# Designing a nanobody against an acylphosphatase

The target was an acylphosphatase from the PVC group of bacteria, a member of a family of small enzymes that hydrolyse acyl phosphates.

Target sequence: MKGHSKQHIRCIFHGRVQGVGFRYTTLHVAGRYDVAGHVRNMPDGTVELVAEGAPGEIEKFIAEVEKRMERYISHKTVERSNQIAGLEGFDIAF

The binder was a 122-residue nanobody, numbered sequentially along its chain rather than by an antibody scheme.

Starting sequence: EVQLQASGGGFVQPGGSLRLSCAASGATFGIIEEGWFRQAPGKEREFVSAIIRIGPERHYYADSVKGRFTISRDNSKNTVYLQMNSLRAEDTATYYCAWGLDFGAFNDFDYWGQGTQVTVSS

Co-folded model of the target and the binder:
């Protein structure tokens, strides 16, 4: 079994996810994983999380963010791709 | 409630400089996000620069202004500055400052100053 060395993932989190420290928690958690991308508040009240990295790293990263923020999240939508944008570093975007 | 007063706009030639100020009064406890946005006629408001104070202080800039604009804060005056150098015609806009309480949600990023006009004449 072989997977790609990197994946690109875009998650949209719904719920009471803005104004509760979501972006700041995500930035803190991202520092513990080998992932690149961003977290952004969206005008419609959702939070966008984009990450690139090894699938296992991405899964662990997102799982930890979800665990810490679970009481605020009603659901998420997820798009996965092998089309890598080549993102570097992880930070808050605007 | 927080009141914001933006100032420092004006007319300037291309290549010139301006410094915008955003002074806050009222209850500013807990604010960790301060930023500048701009809006040109017929365009949507766009992000220019922000300071976020979570752990180390972080400064953010739109790509179109990196290397030309510098954001800073004077804690003793509750004032945020935007130093704008090497101004270009496309920087012409009304500039708005905004302050967020604690976590900076869109619907909570509502402490907006009145705009100050920057006009860069070609």
């Amino acid at each position: 079994m072989k997977g790609h060395s990197k994946q690109h993932i875009r998650c949209i989190f719904h719920g009471r996810v803005q104004g509760v420290g979501f972006r700041y928690t995500t930035l803190h958690v991202a520092g513990r994983y080998d992932v690149a991308g961003h977290v952004r508040n969206m005008p419609d009240g959702t939070v966008e999380l984009v990450a690139e990295g090894a699938p296992g790293e991405i899964e662990k990263f997102i799982a930890e963010v979800e665990k810490r923020m679970e009481r605020y999240i009603s659901h998420k939508t997820v798009e996965r791709s092998n089309q890598i944008a080549g993102l570097e570093g992880f930070d808050i975007a605007f | 409630e927080v009141q914001l007063q933006a100032s420092g706009g004006g007319f300037v030639q291309p290549g010139g400089s301006l410094r915008l100020s955003c002074a806050a009064s009222g209850a500013t406890f807990g604010i960790i996000e301060e930023g500048w946005f701009r809006q040109a006629p017929g365009k949507e408001r766009e992000f220019v620069s922000a300071i976020i104070r979570i752990g180390p202080e972080r400064h953010y800039y739109a790509d179109s202004v990196k290397g030309r604009f510098t954001i800073s804060r004077d804690n003793s005056k509750n004032t945020v500055y935007l130093q704008m150098n090497s101004l270009r015609a496309e920087d012409t806009a009304t500039y708005y400052c905004a302050w967020g309480l604690d976590f900076g949600a869109f619907n909570d990023f509502d402490y907006w100053g009145q705009g100050t006009q920057v006009t860069v004449s070609s």

The site spanned the target's loop from Q18 to G21, a helix bearing R23, Y24 and L27, and the C-terminal residues D91, I92 and F94. All structures and outcomes here were model predictions, and experiments might show different effects on binding.

At the start, the binder's I32, E33, I52, I54 and F103 surrounded the target's Y24. The framework residues F47 and Y60 met the target's F94, with Y60 also touching I92 and hydrogen bonding to D91. Each round changed the parent, meaning the best design so far, and was compared with it.

## The loops around the target's helix

Round 1 combined I32L, G104E and F106Q, and scored far below the parent. The binder's I32 had rested against the target's Y24, G104 had grazed R23, Y24 and N41, and F106 had touched P43 while its backbone hydrogen bonded to Q18. The variant could not be placed reliably on the target, and no single change could be blamed.

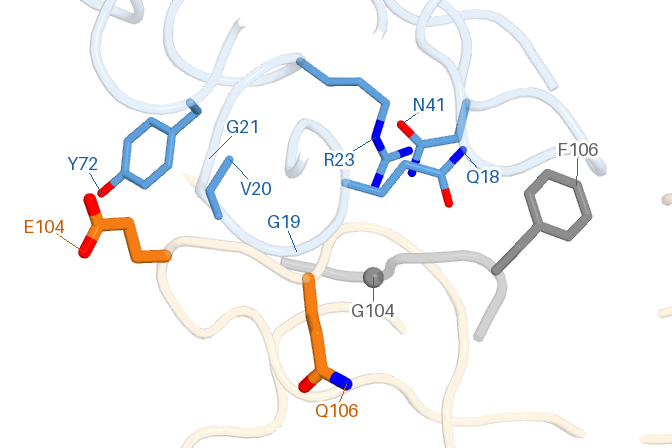
G104E and F106Q near the target's Q18, R23 and N41, with old side chains gray, new ones orange and target residues blue. The close-ups each come from a single predicted structure, whose polar contacts are dashed; the text follows the consensus of the predictions, so the two can differ.

Round 2, with E33M, F103V and D108Y, also fell far below the parent. The binder's E33 had formed a salt bridge with the target's R23 and a hydrogen bond to Y24, F103 had covered G21 and Y24, and D108 had made no lasting contact. No dependable complex emerged. Methionine cannot form a salt bridge, but that was only one possible cause.

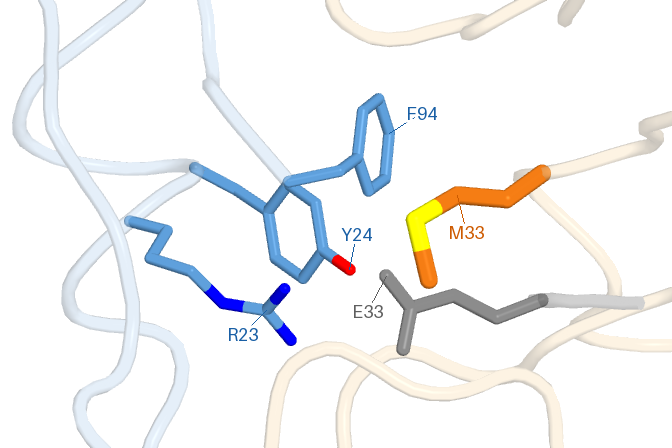
E33M beside the target's R23, Y24 and F94.

Round 3 tried F103R alone and scored far below the parent. The ring that had lain over the target's G21 and Y24 became a flexible, charged chain, and the binding mode became uncertain. A positive charge may have been a poor substitute for aromatic surface, particularly near the target's R23.

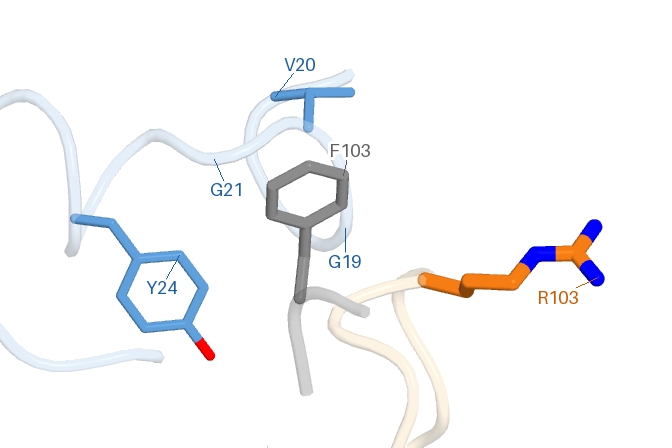
F103R with the target's G19, V20, G21 and Y24.

In round 4, E33D landed far below the parent, again without a trustworthy complex. Aspartate keeps the charge of glutamate but is one carbon shorter. The likely lesson was that the acid needed its full reach to engage both R23 and Y24 on the target.

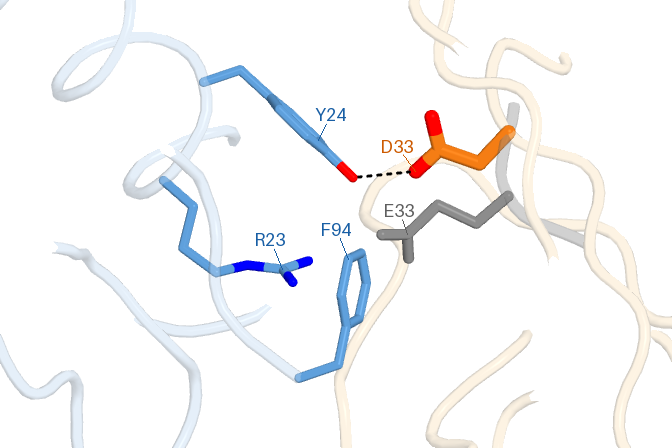
E33D facing the target's R23, Y24 and F94.

I32T, in round 5, scored far below the parent. Threonine is branched like isoleucine, but smaller and polar, so it probably offered a poorer surface to the target's Y24. The model found no convincing placement for the variant.

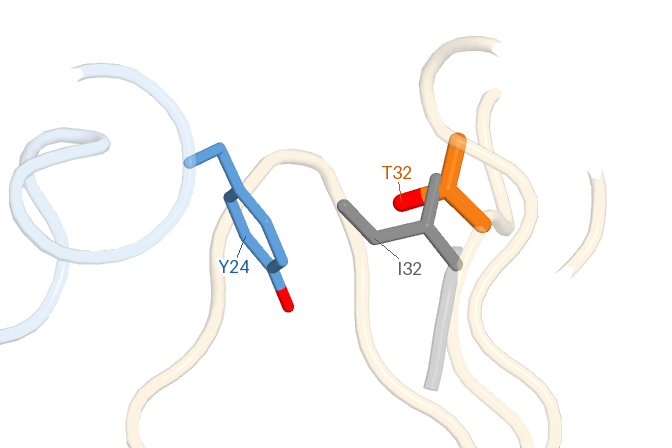
I32T next to the target's Y24.

Round 6 made R58N, which came in far below the parent and left the docking unresolved. The binder's R58, in CDR2, had leaned on the target's L27. Arginine has a long aliphatic stem that can serve as a hydrophobic contact, and asparagine was plausibly too short to supply it.

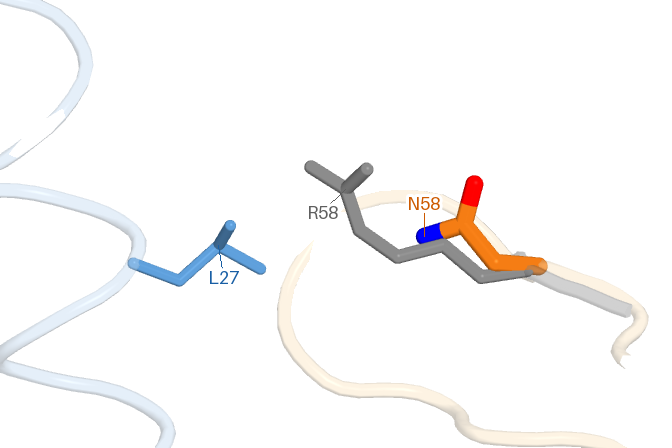
R58N near the target's L27.

With I52A, round 7 scored far below the parent. The binder's I52 had bridged the target's Y24 and F94. A methyl group would probably leave a gap between those rings, and no reliable complex was predicted. The starting design remained the parent.

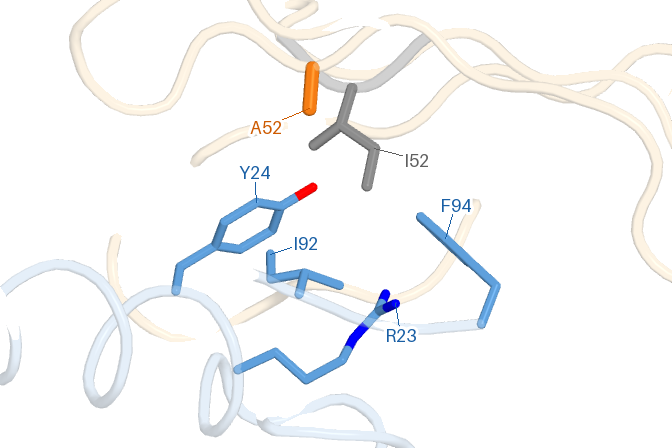
I52A among the target's R23, Y24, I92 and F94.

## CDR3 and its neighbours along G19 to Y24

Round 8 introduced L101G and scored above the parent. The binder's L101 had made no persistent contact, whereas the backbones of G101 and D102 now hydrogen bonded to the target's Y24, although I52 lost touch with F94. Glycine permits backbone angles that leucine disfavors, which may have let CDR3 settle against the target. This variant became the parent.

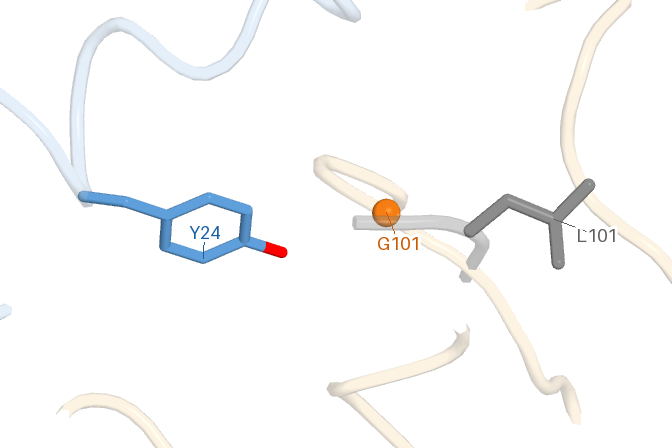
L101G beside the target's Y24.

F103H, in round 9, scored below the new parent. Here the binder's F103 only brushed the target's R23, and histidine only brushed G19. However, G101 lost its hydrogen bond to Y24, and D102 lost its contacts with G19. The more polar ring seemed to act indirectly, by unsettling its neighbours.

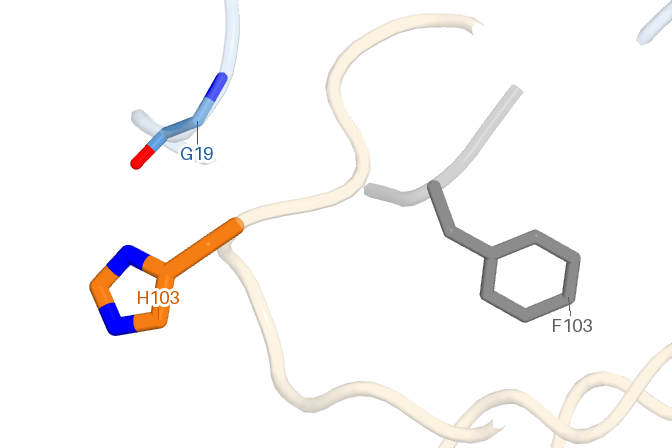
F103H near the target's G19.

Round 10 tested D102Y, which ended below the parent. The binder's D102 had formed a salt bridge with the target's R23 and hydrogen bonds to G19, Y24 and N41. Tyrosine instead lay against G21 and Y24, and the binder moved: I52 regained F94 and F103 reached V20, but G101 lost its bond to Y24. In this parent, the new nonpolar contacts apparently did not repay the lost polar ones.

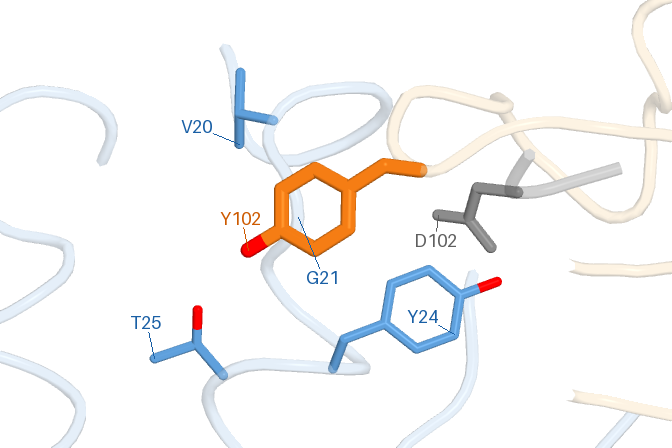
D102Y with the target's V20, G21, Y24 and T25.

For round 11, I32Y scored below the parent. Unlike isoleucine, tyrosine kept no regular contact with the target's Y24. The binder's R58 also left L27, and D102 lost its hydrogen bonds to Y24 and N41. Together with I32T, this suggested that position 32 needed a close aliphatic fit.

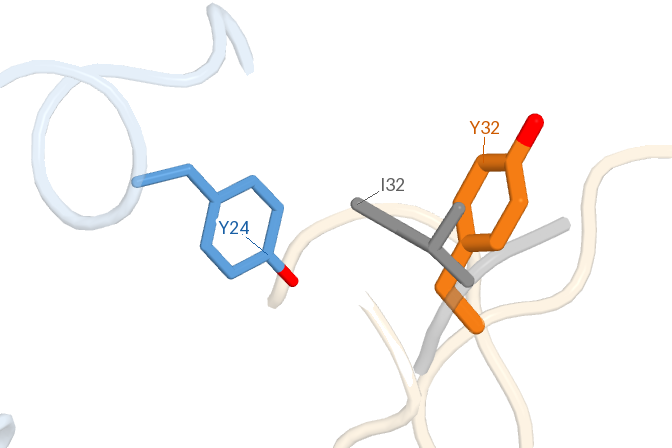
I32Y by the target's Y24.

Round 12 joined I32A, E33D and G101S, and dropped far below the parent. All three positions had contacted the target's Y24, and the variant had no well-defined placement. E33D had already been damaging alone in the starting design, so little could be learned about the other two changes.

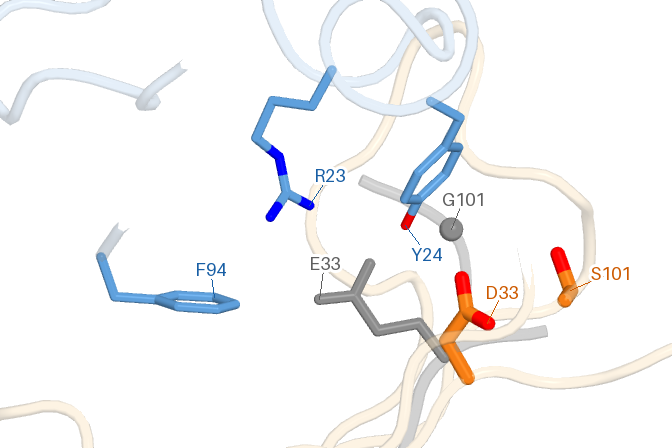
E33D and G101S with the target's R23, Y24 and F94.

Round 13 brought together A105G, F106R and F109Y, and scored above the parent. The binder's A105 had touched the target's N41, while G105 just grazed G19. Positions 106 and 109 had no stable contact before or after, and D102 stopped resting on G19 and bonding to N41. These contacts did not explain the gain, and no change could be credited individually. All three were carried forward.

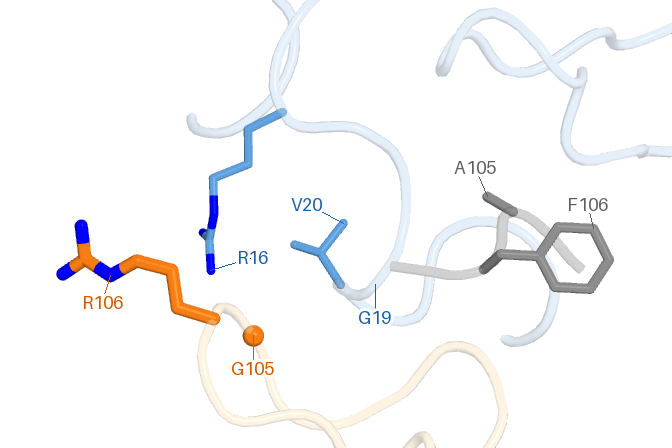
A105G and F106R near the target's R16, G19 and V20.

## CDR2 and the surrounding surface

In round 14, I52R scored far below the parent. By then the binder's I52 sat against the target's Y24, I92 and F94, and with arginine no credible complex formed in the model. Burying a long, charged side chain there was probably costly. Alongside I52A, this pointed to a medium-sized hydrophobic residue.

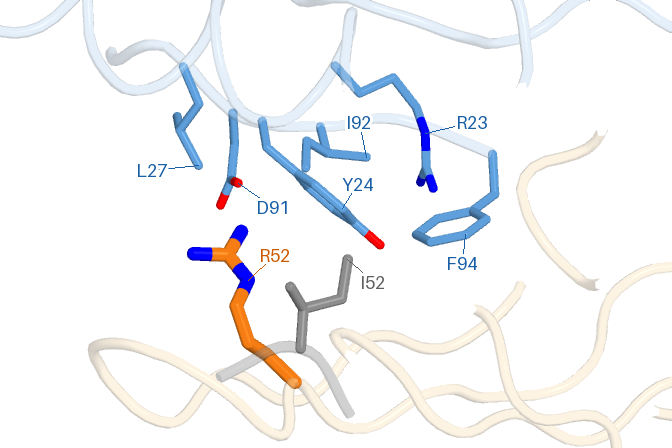
I52R amid the target's R23, Y24, L27, D91, I92 and F94.

P56G, in round 15, scored about level with the parent and was not kept. Neither residue engaged the target, and CDR2 appeared not to depend on the rigidity of this proline.

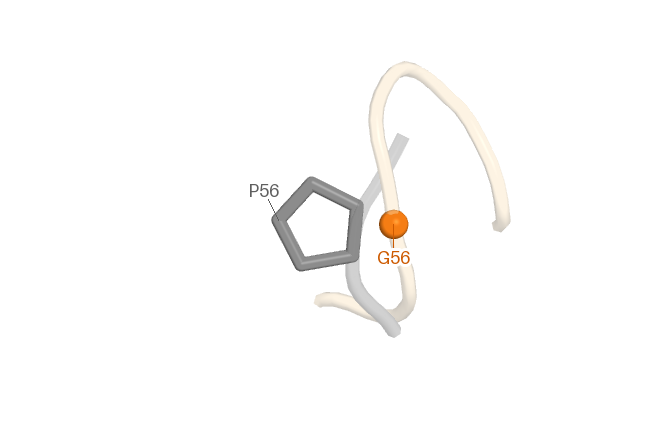
P56G, with no target residue close enough to be drawn.

Round 16 combined I32Y, R53T and F103V, and finished below the parent. Tyrosine at 32 again gave up the target's Y24, position 53 stayed out of contact, and position 103 skimmed G19 with either side chain. The binder's E33 gained contact with F94, while I52 lost I92. I32Y was a reasonable suspect given round 11, but was not isolated here.

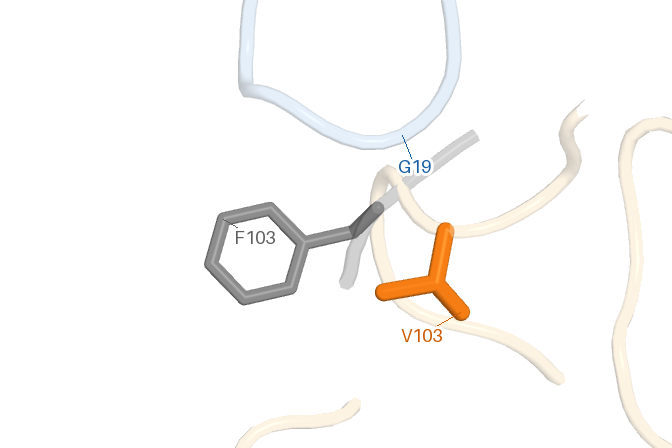
F103V near the target's G19.

## CDR3 beside the target's V20 and G21

Round 17 made D102G, which roughly matched the parent and was not adopted. The binder's D102 no longer had its earlier polar network, and instead lay against the target's Y24 with a backbone-to-backbone hydrogen bond to G21. Glycine made only glancing contact with Y24, so the aspartate seemed to contribute little by this stage.

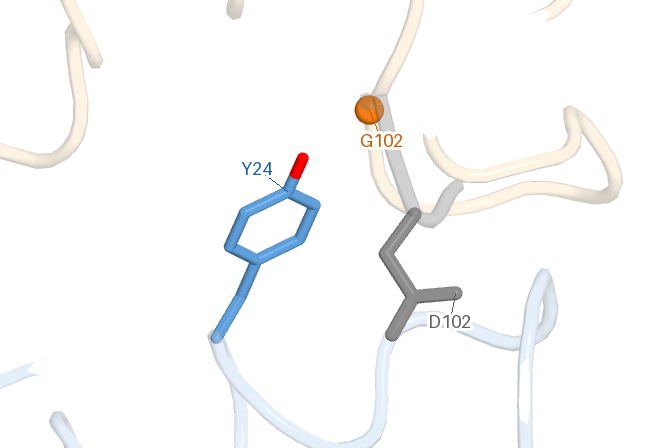
D102G next to the target's Y24.

D102W, in round 18, scored above the parent and replaced it. Tryptophan kept the backbone bond to the target's G21 and lay against both G21 and Y24, while the binder's F103 gained contact with V20. Glycine leaves an exposed surface that a broad ring can cover. The contrast with D102Y may have reflected the different ring, or a different parent in which aspartate had less to lose.

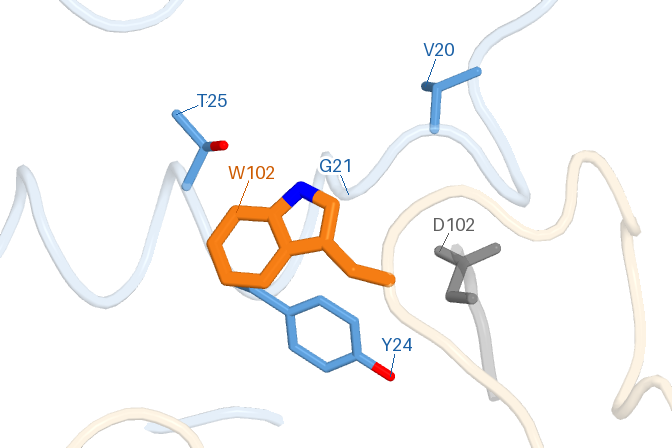
D102W with the target's V20, G21, Y24 and T25.

Round 19 tried I32V, F103Q and R106S, and scored below the parent. The binder's V32 still met the target's Y24, but Q103 exchanged contact with V20 for a faint touch on G19. Position 106 remained peripheral, near Q18, and W102 lost its backbone bond to G21. Losing the ring at 103 was a plausible cause, though the changes were not separated.

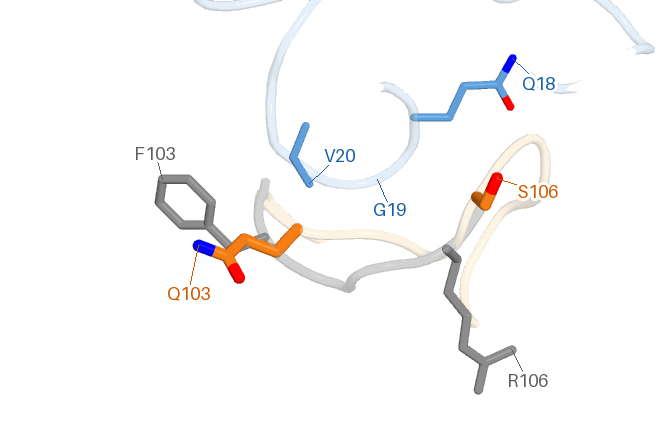
F103Q and R106S beside the target's Q18, G19 and V20.

## The whole interface

The best design came from round 18 and carried L101G, D102W, A105G, F106R and F109Y, all in CDR3. It scored far above the start, and its interface was predicted with moderate confidence.

Final sequence: EVQLQASGGGFVQPGGSLRLSCAASGATFGIIEEGWFRQAPGKEREFVSAIIRIGPERHYYADSVKGRFTISRDNSKNTVYLQMNSLRAEDTATYYCAWGGWFGGRNDYDYWGQGTQVTVSS

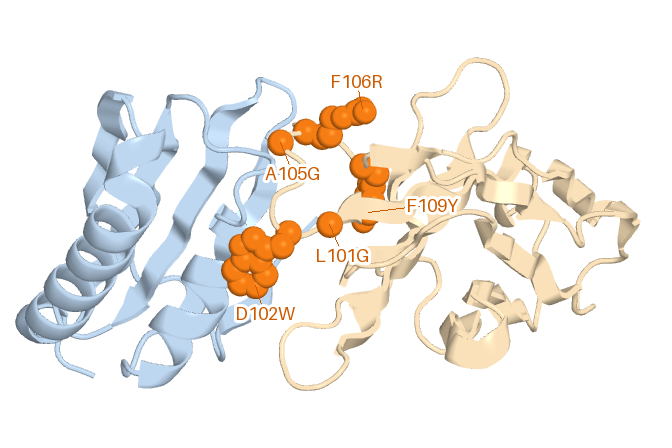
The final complex, with the target pale blue, the binder pale orange and side chains that differ from the start shown as orange spheres.

The predictions favored a binder that enclosed the target's Y24. That meant isoleucine at 32, a medium-sized hydrophobic residue at 52 that also reached I92 and F94, and a full-length glutamate at 33 to pair with R23 and hydrogen bond to Y24. The long side chain of R58 was preferred against L27. The binder's F47, A50, I54 and Y60 completed the surface, but were never varied.

In CDR3, the predictions favored glycine at 101 and, in the final loop context, tryptophan at 102 over the target's G21 and Y24, with phenylalanine at 103 against V20. They argued against shortening the acid at 33, putting threonine or tyrosine at 32, shrinking or charging 52, shortening 58 to asparagine, and placing a polar or charged side chain at 103.